Interviewer: The target is a guanylate cyclase from the hookworm Ancylostoma ceylanicum, possibly just one domain of it. What is the site like?

Designer: It is a mostly helical surface with a few loop residues, mixing nonpolar, polar and charged side chains. Every structure and every shift in binding here is a prediction, not a measurement.

Interviewer: The target sequence is: MWKIPPHELRKTTHKTRSQSFISSSSVNNSKVLETQSETDRMCYFYRGKDALAAFKHSVMLRFEEHTNAEFRKMRQIEHDNLNRFVGIAVDNGMIYSLWRFCARGTLQGVITKGSLPMDTIFIQSMMMDIASGLNYIHESSMTVHGRLTSQNCVVDDRWQVKVSYYGMSSIKEYEQRTLEEQLWTAPELLRGEVDDVGTKEADVYSFAIIASEMITKKPAWDLDNRKESAKGLFGPEM

The starting design, a 77-residue minibinder, is: MDDIRERLEELKGRKPSREELDEAFEEIMDAEYENLGEFVEVFMEFLQVLMEYKEDNDGDEDIIDEFFDRFLDYLRR

Predicted starting complex, target first:
Amino acid sequence: MWKIPPHELRKTTHKTRSQSFISSSSVNNSKVLETQSETDRMCYFYRGKDALAAFKHSVMLRFEEHTNAEFRKMRQIEHDNLNRFVGIAVDNGMIYSLWRFCARGTLQGVITKGSLPMDTIFIQSMMMDIASGLNYIHESSMTVHGRLTSQNCVVDDRWQVKVSYYGMSSIKEYEQRTLEEQLWTAPELLRGEVDDVGTKEADVYSFAIIASEMITKKPAWDLDNRKESAKGLFGPEM
Amino acid sequence: MDDIRERLEELKGRKPSREELDEAFEEIMDAEYENLGEFVEVFMEFLQVLMEYKEDNDGDEDIIDEFFDRFLDYLRR
Repeated sequence: MWKIPPHELRKTTHKTRSQSFISSSSVNNSKVLETQSETDRMCYFYRGKDALAAFKHSVMLRFEEHTNAEFRKMRQIEHDNLNRFVGIAVDNGMIYSLWRFCARGTLQGVITKGSLPMDTIFIQSMMMDIASGLNYIHESSMTVHGRLTSQNCVVDDRWQVKVSYYGMSSIKEYEQRTLEEQLWTAPELLRGEVDDVGTKEADVYSFAIIASEMITKKPAWDLDNRKESAKGLFGPEM
Repeated sequence: MDDIRERLEELKGRKPSREELDEAFEEIMDAEYENLGEFVEVFMEFLQVLMEYKEDNDGDEDIIDEFFDRFLDYLRR
């Protein structure tokens, strides 16, 4: 069930200008899906009537028993603040992790578009959504998230926040954190002082960065409007 | 833990000074928590106090950013 044949997936028709302005019917996930553009890290599929968001993974994955067992466990997770994991597809050497499409997109996207409600109680509820999902992960056999960012949280049509990109230890073991992902990465992880898989403390750090984005309504560290570049914040070791 | 929650309830009930906010922050960050959920509940209450403080002090628009910078600095130690 979790291993999805690529022929069951139909990639969205990628249209830039005319499709991106179809908003009057945006309550339907399939119609919202057609407005999404593929990026280096993400693309979008239909599987029958189901709209899916996919992360692209450029790693070698061996489907050993412990890896398969993890994907089966991820398929069984039912939690209001964890996004639904659908499965893994392999196509032409690219590994796709398939997740339920959420109509409002990523949390980062919601923040940068300025569509986030101004009500402080509403923001607190969204922060509790993320904390609840993260707490579940910390108490589960996954133990840590390790890659928590506002790009890895999604928002559904009811404004509930769901943590995505959880599990997948066999994939994460071989994935390097991008420069952008490092904005949410605890310094001790960046310095190699703890296991690269992550720690519960490092996940709390990532949560704090996400909280700052929601409350200030600015991107992580607000580098464009702040004192110094990312290099200046982290400083090269001499 | 109950001491921190009582402190936060007192701050909600009256207009705190900046020094009281600084002290509450340090106490929150120095405390021991059983799990992430417990920390988040306490930190959310503190943020509510900060937001009310910001509304009462229009000239202090940067206070929330300032405390988040301190929070991140504390975590980066």

The first candidate carries Q48N+F68M+L72I. What happens?

Designer: Predicted affinity rises, so this becomes the template, the design that further swaps build on. The start has no reliable placement on the target. Now, on binder helix 4, Met68 rests against target Ser212, Ile215 and Thr216, and Ile72 against target Ile209 and Trp221. Binder Asn48, on helix 3, grazes target Thr120. The reshaped nonpolar side chains may let helix 4 settle, though no single swap can take the credit.

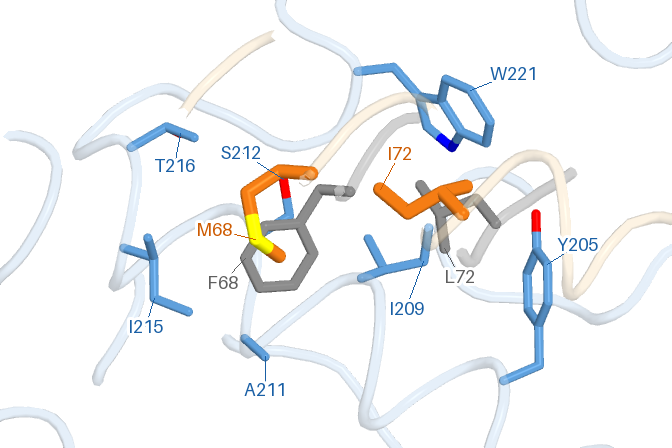
F68M+L72I near target Ile209, Ser212, Ile215 and Trp221, with old side chains gray, new ones orange and target residues blue. These views use one predicted model apiece and draw its polar contacts as dashes; the discussion ignores those that don't recur across predictions.

Interviewer: What about V40F+F43A+M51F+D65N?

Designer: The modelled interaction gets weaker, and the binder's placement becomes uncertain. In the template, Val40 sits against target Met127, Met128 and Phe207, while Asp65 forms a salt bridge with target Lys218. A ring may crowd the first spot, and asparagine lacks the charge for the second. The other swaps alter side chains near target Ile215 and Thr120, and may also contribute.

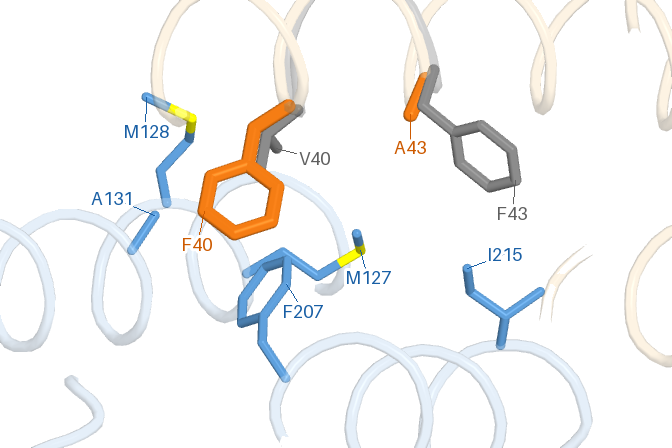
V40F+F43A laid onto the template's pose, near target Met127, Met128, Phe207 and Ile215.

Interviewer: How does M44I+R76G fare?

Designer: It is expected to enhance affinity, and both swaps are kept. Binder Ile44 retains methionine's contacts with target Gln124 and Met127 and adds Met128. Gly76 gives up most of arginine's packing and its hydrogen bond to the backbone of target Leu233. Meanwhile, binder Glu41, Leu47 and Leu75 gain target Met128, Met127 and Val204, respectively. Closer seating of helix 3 may outweigh the losses.

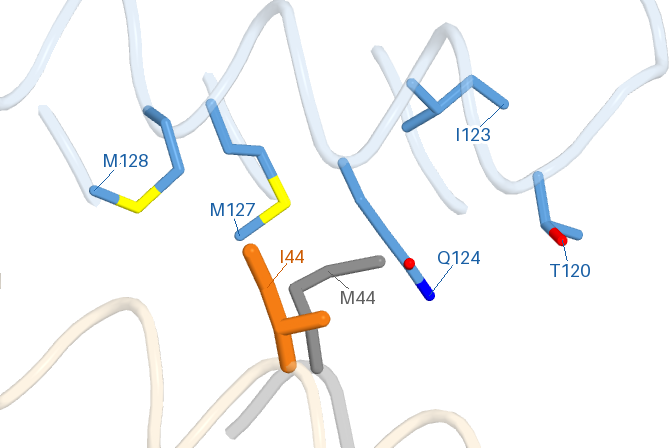
M44I beside target Gln124, Met127 and Met128.

Interviewer: And L36A+V40T+L47Q+L75V?

Designer: Predicted affinity falls sharply, with no dependable binding geometry. In the template, these four residues cover nonpolar target side chains including Met127, Leu134, Val204 and Tyr205. Two swaps shrink a side chain and two add polarity, which together probably erode the hydrophobic interface.

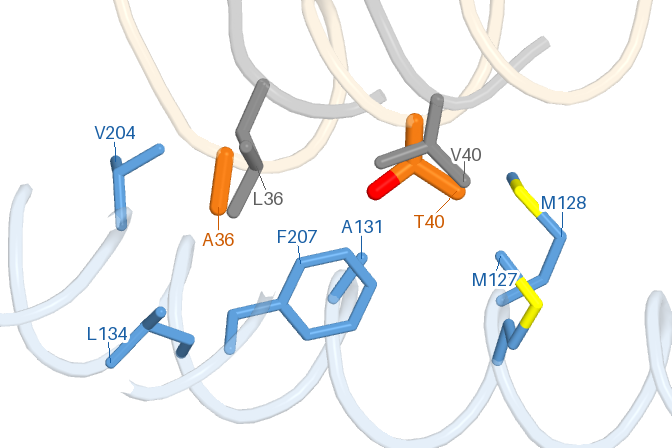
L36A+V40T near target Met127, Ala131, Leu134 and Phe207.

Interviewer: What does L36I do alone?

Designer: The modelled interaction gets stronger, and Ile36 joins the template. At this end of helix 3, leucine touches target Ala131, Leu134 and Val204. Isoleucine trades Ala131 for Asn135 and Phe207, and binder Phe39 now reaches target Val204. The two side chains are the same size, so the gain likely comes from shape.

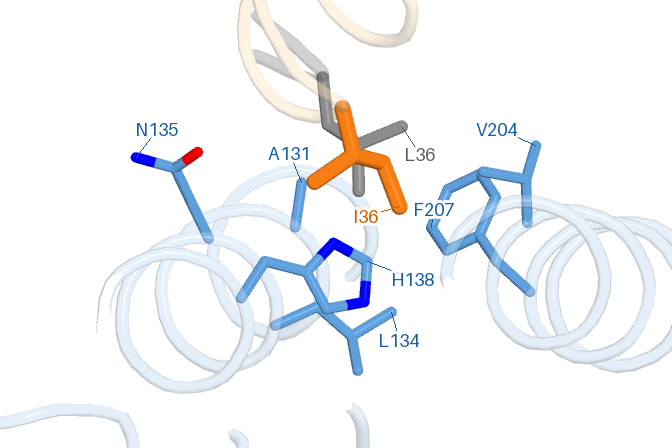
L36I among target Leu134, Asn135, Val204 and Phe207.

Interviewer: What about D30R?

Designer: Predicted affinity is about the same, so the template stands. This position on binder helix 2 makes no lasting target contact with either charge.

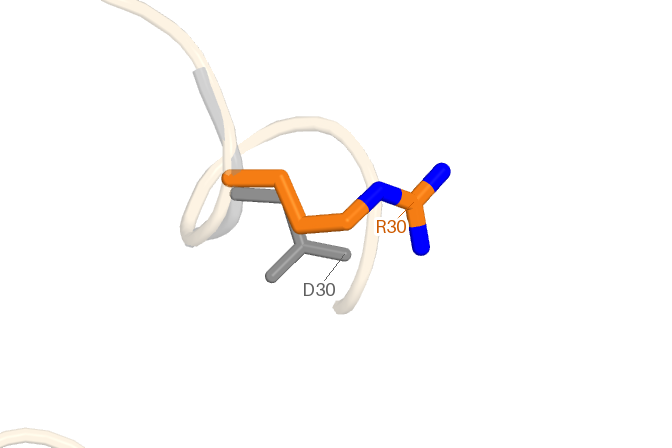
D30R, with no target residue close enough to draw.

Interviewer: How about I36F+N48Q?

Designer: The pair is expected to reduce affinity greatly. Binder Phe36 keeps target Leu134, Val204 and Phe207 and exchanges Asn135 for Ala131, while binder Phe39 loses Val204. Gln48 hydrogen-bonds to target Gln124 just as Asn48 does. The ring may displace its neighbour, or the longer amide may fit poorly, but these modest contact changes do not explain so large a drop.

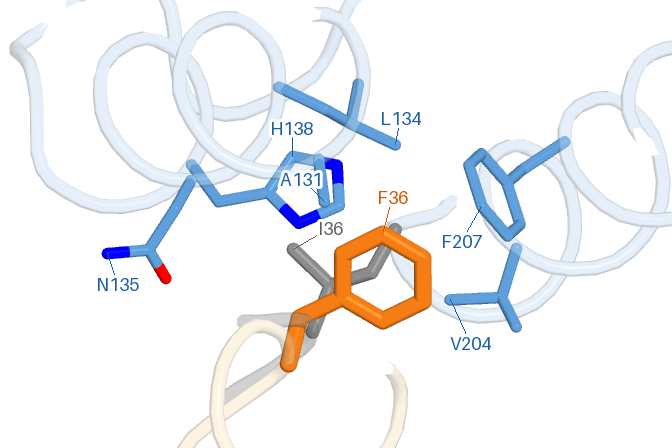
I36F near target Ala131, Leu134, Val204 and Phe207.

Interviewer: What follows from I72Q?

Designer: Predicted affinity is far lower. Binder Ile72 nestles among target Tyr205, Ala208, Ile209 and Trp221. Glutamine keeps only Ile209 and adds a hydrogen bond to target Ser212, while binder Phe71 loses Ala208. One hydrogen bond apparently cannot repay the lost packing and the cost of putting an amide in a nonpolar pocket.

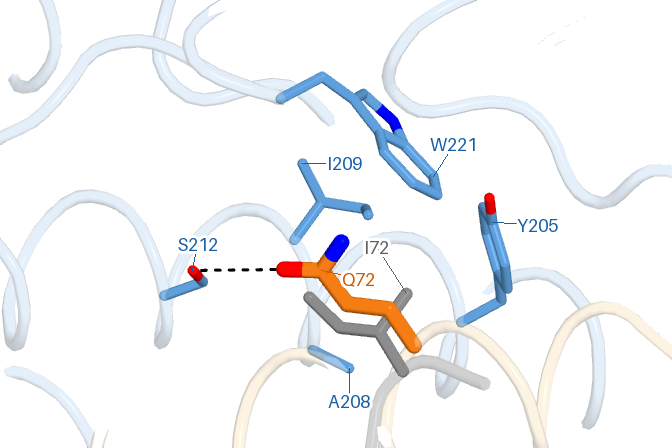
I72Q among target Tyr205, Ala208, Ile209, Ser212 and Trp221.

Interviewer: And E61A?

Designer: The modelled interaction is essentially unchanged, and the swap is not kept. Neither glutamate nor alanine steadily reaches the target from this binder loop.

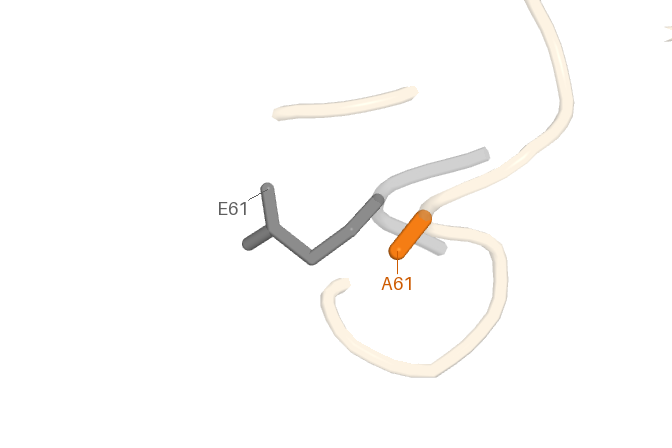
E61A, with no target residue within drawing range.

Interviewer: What happens with I44Q+M51L?

Designer: Predicted affinity falls. Binder Gln44 keeps target Gln124 and Met128 and adds a hydrogen bond to the Gln124 backbone, but both it and binder Leu47 lose target Met127. Leu51 touches target Thr120 as methionine does. Uncovering Met127 is the likelier cause, although the swaps are not separated.

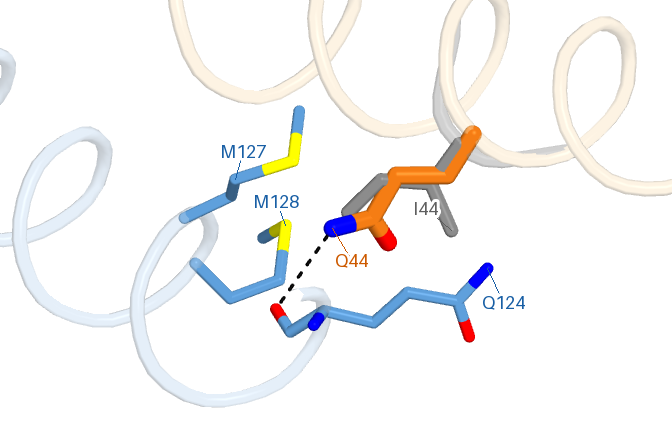
I44Q beside target Gln124, Met127 and Met128.

Interviewer: How does the candidate with V40F+D65H+F71I+I72Y do?

Designer: The modelled interaction gets much weaker, and the binder cannot be placed with confidence. Large rings replace binder Val40 and Ile72, each already surrounded by four target residues, so crowding is plausible. The template's salt bridge to target Lys218 and its Phe71 contact with target Ala208 are also put at risk.

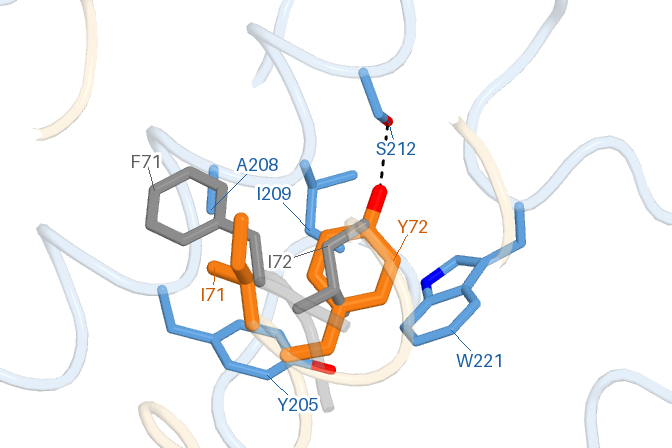
F71I+I72Y near target Tyr205, Ala208, Ile209 and Trp221.

Interviewer: What about F43L+N48R+L75W?

Designer: Predicted affinity is much lower, with no clear bound arrangement. In the template, Phe43 just brushes target Met127, Asn48 hydrogen-bonds to target Gln124, and Leu75 lies on target Val204 and Tyr205. Arginine and tryptophan may be too large for those last two spots.

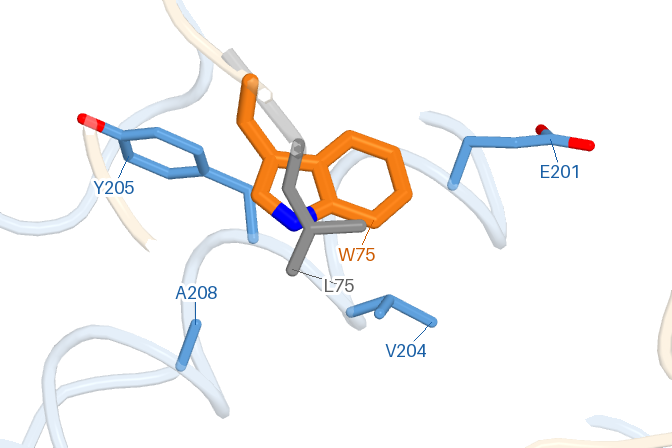
L75W near target Glu201, Val204, Tyr205 and Ala208.

Interviewer: And N35S+M51L+F71W+G76V?

Designer: This set is expected to reduce affinity substantially. Binder Trp71 adds target Phe207 and Ala211, Val76 sits closer to target Pro187 and Tyr205, and Leu51 keeps target Thr120. However, Ser35 nearly lets go of target Asn135, and binder Phe39 and Ile72 lose target Val204 and Ala208, respectively. Added bulk may make its own contacts while prying its neighbours away.

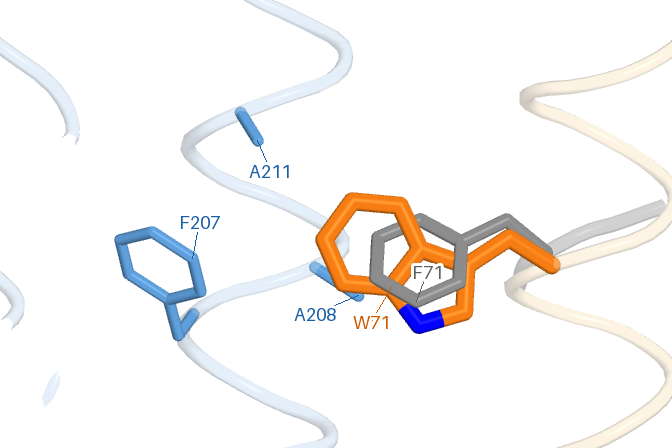
F71W beside target Phe207, Ala208 and Ala211.

Interviewer: What does N35Q+F43L+N48R+L75Y give?

Designer: Predicted affinity falls steeply, and no trustworthy pose emerges. Binder Asn35, which lies against target Asn135, is lengthened. Arginine again replaces the partner of target Gln124, and a ring again replaces binder Leu75. The repetition suggests a size problem without showing which swap is responsible.

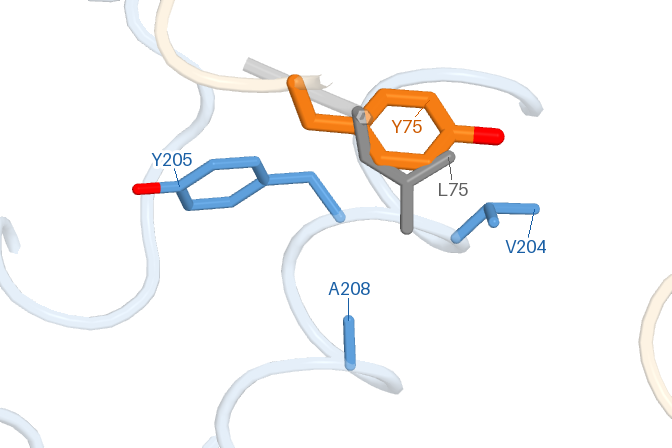
L75Y near target Val204, Tyr205 and Ala208.

Interviewer: How about E41D+M51S?

Designer: The modelled interaction gets weaker. Binder Glu41 leans on target Met128, which the shorter aspartate hardly reaches, and Ser51 loses methionine's contact with target Thr120. Binder Val40 also loses target Met127 and Met128. Side-chain reach seems to matter here, even when charge is preserved.

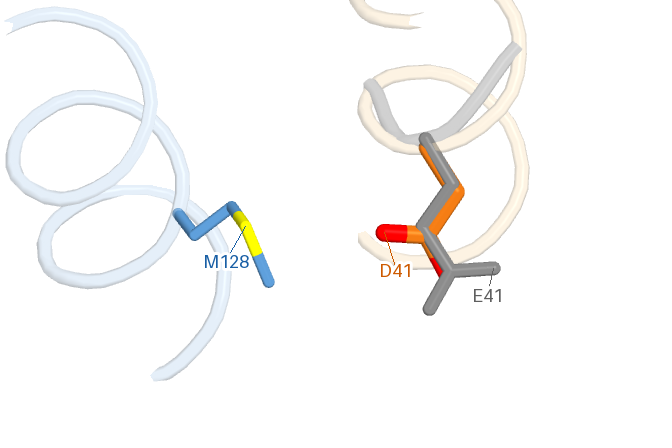
E41D beside target Met128.

Interviewer: What happens with I4L+E9R+G37V+D65E?

Designer: Predicted affinity is higher, and all four swaps enter the template. Where binder Gly37 only skims the surface, valine settles on target Ala131 and Asn135. Glu65 preserves aspartate's contact with target Thr216 and salt bridge to Lys218, and the two helix 1 positions make no steady contact. Binder Phe43 gains target Ala211 and Ile215, although Ile36 loses target Phe207 and Phe71 loses target Ala208. Valine filling a gap is a plausible explanation, but it is not isolated.

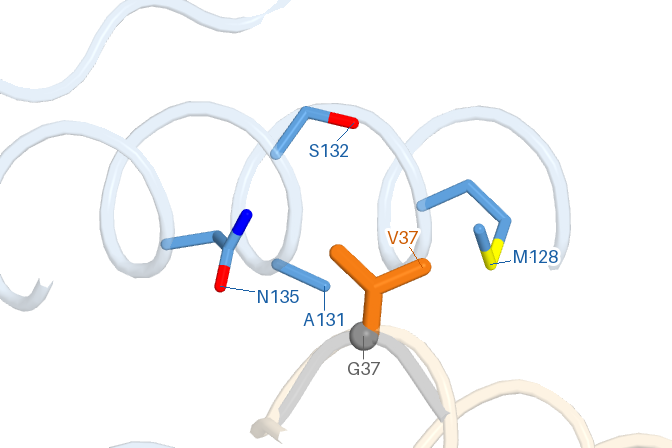
G37V near target Met128, Ala131, Ser132 and Asn135.

Interviewer: And F43L+M51I+D56Q?

Designer: Predicted affinity holds roughly level, so the template stays. Binder Phe43 touches target Met127, Phe207, Ala211 and Ile215, whereas leucine keeps only Met127. Ile51 still meets target Thr120, and position 56 has no steady contact either way. Binder Ile36 regains target Phe207, which may offset some of the lost packing.

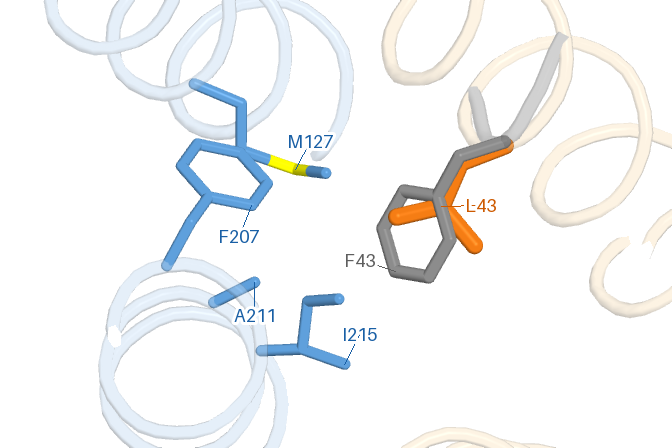
F43L among target Met127, Phe207, Ala211 and Ile215.

Interviewer: What about V40F+L47W+D65's replacement going to tryptophan, that is, V40F+L47W+E65W?

Designer: The modelled interaction gets far weaker. Binder Phe40 loses valine's contacts with target Met127, Met128 and Ala131, lying on Val204 and Phe207. Trp47 spreads over more of the target, but Trp65 forfeits the salt bridge to target Lys218. Binder Phe43 and Met68 lose target Ala211, and Met51 loses target Thr120. The three bulky side chains probably disturb how both helices sit.

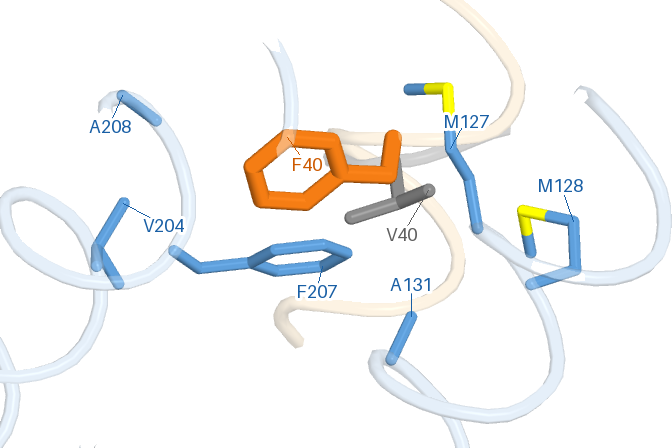
V40F near target Met127, Met128, Ala131, Val204 and Phe207.

Interviewer: Which design comes out best overall?

Designer: The template carrying I4L+E9R+L36I+G37V+M44I+Q48N+D65E+F68M+L72I+R76G. Its predicted affinity is far higher than the start's, and its interface is modelled with confidence.

Its sequence is: MDDLRERLRELKGRKPSREELDEAFEEIMDAEYENIVEFVEVFIEFLNVLMEYKEDNDGDEDIIEEFMDRFIDYLGR

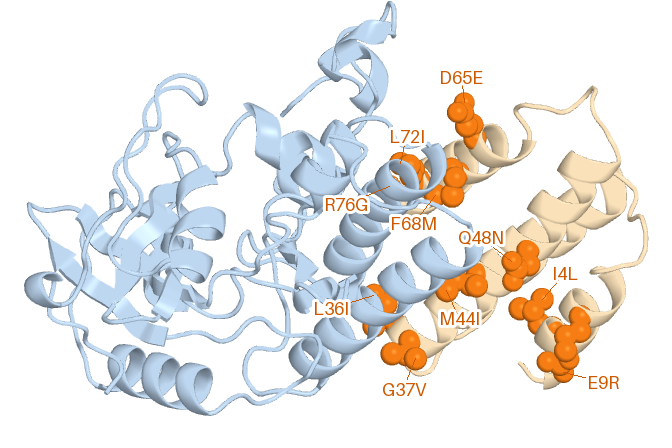
The whole final complex, with the target pale blue, the binder pale orange and side chains that differ from the start as orange spheres.

Interviewer: So what does this target want from a binder?

Designer: The predictions favor two helices presenting closely fitted nonpolar side chains. On binder helix 3, the compact, branched Ile36, Val37, Val40 and Ile44 cover the target surface around Met127, Met128, Ala131, Leu134 and Phe207, supported by Phe39, Phe43 and Leu47. On helix 4, Met68 lies against target Ile215, Ile72 fills the pocket by Ile209 and Trp221, and Leu75 covers Val204 and Tyr205. Single swaps support isoleucine at binder positions 36 and 72, while the other preferences are inferred from combinations.

Around that core, the predictions favor binder Glu41 reaching target Met128, Asn48 hydrogen-bonding to target Gln124, a nonpolar residue at 51 long enough to meet target Thr120, and an acidic residue at 65 facing target Lys218. They disfavor shortening several contact residues together, polar replacements at 44 and especially 72, and combinations that put aromatic rings at 36, 40 or 75. An extra hydrogen bond or a larger side chain tends not to pay when it costs the surrounding packing.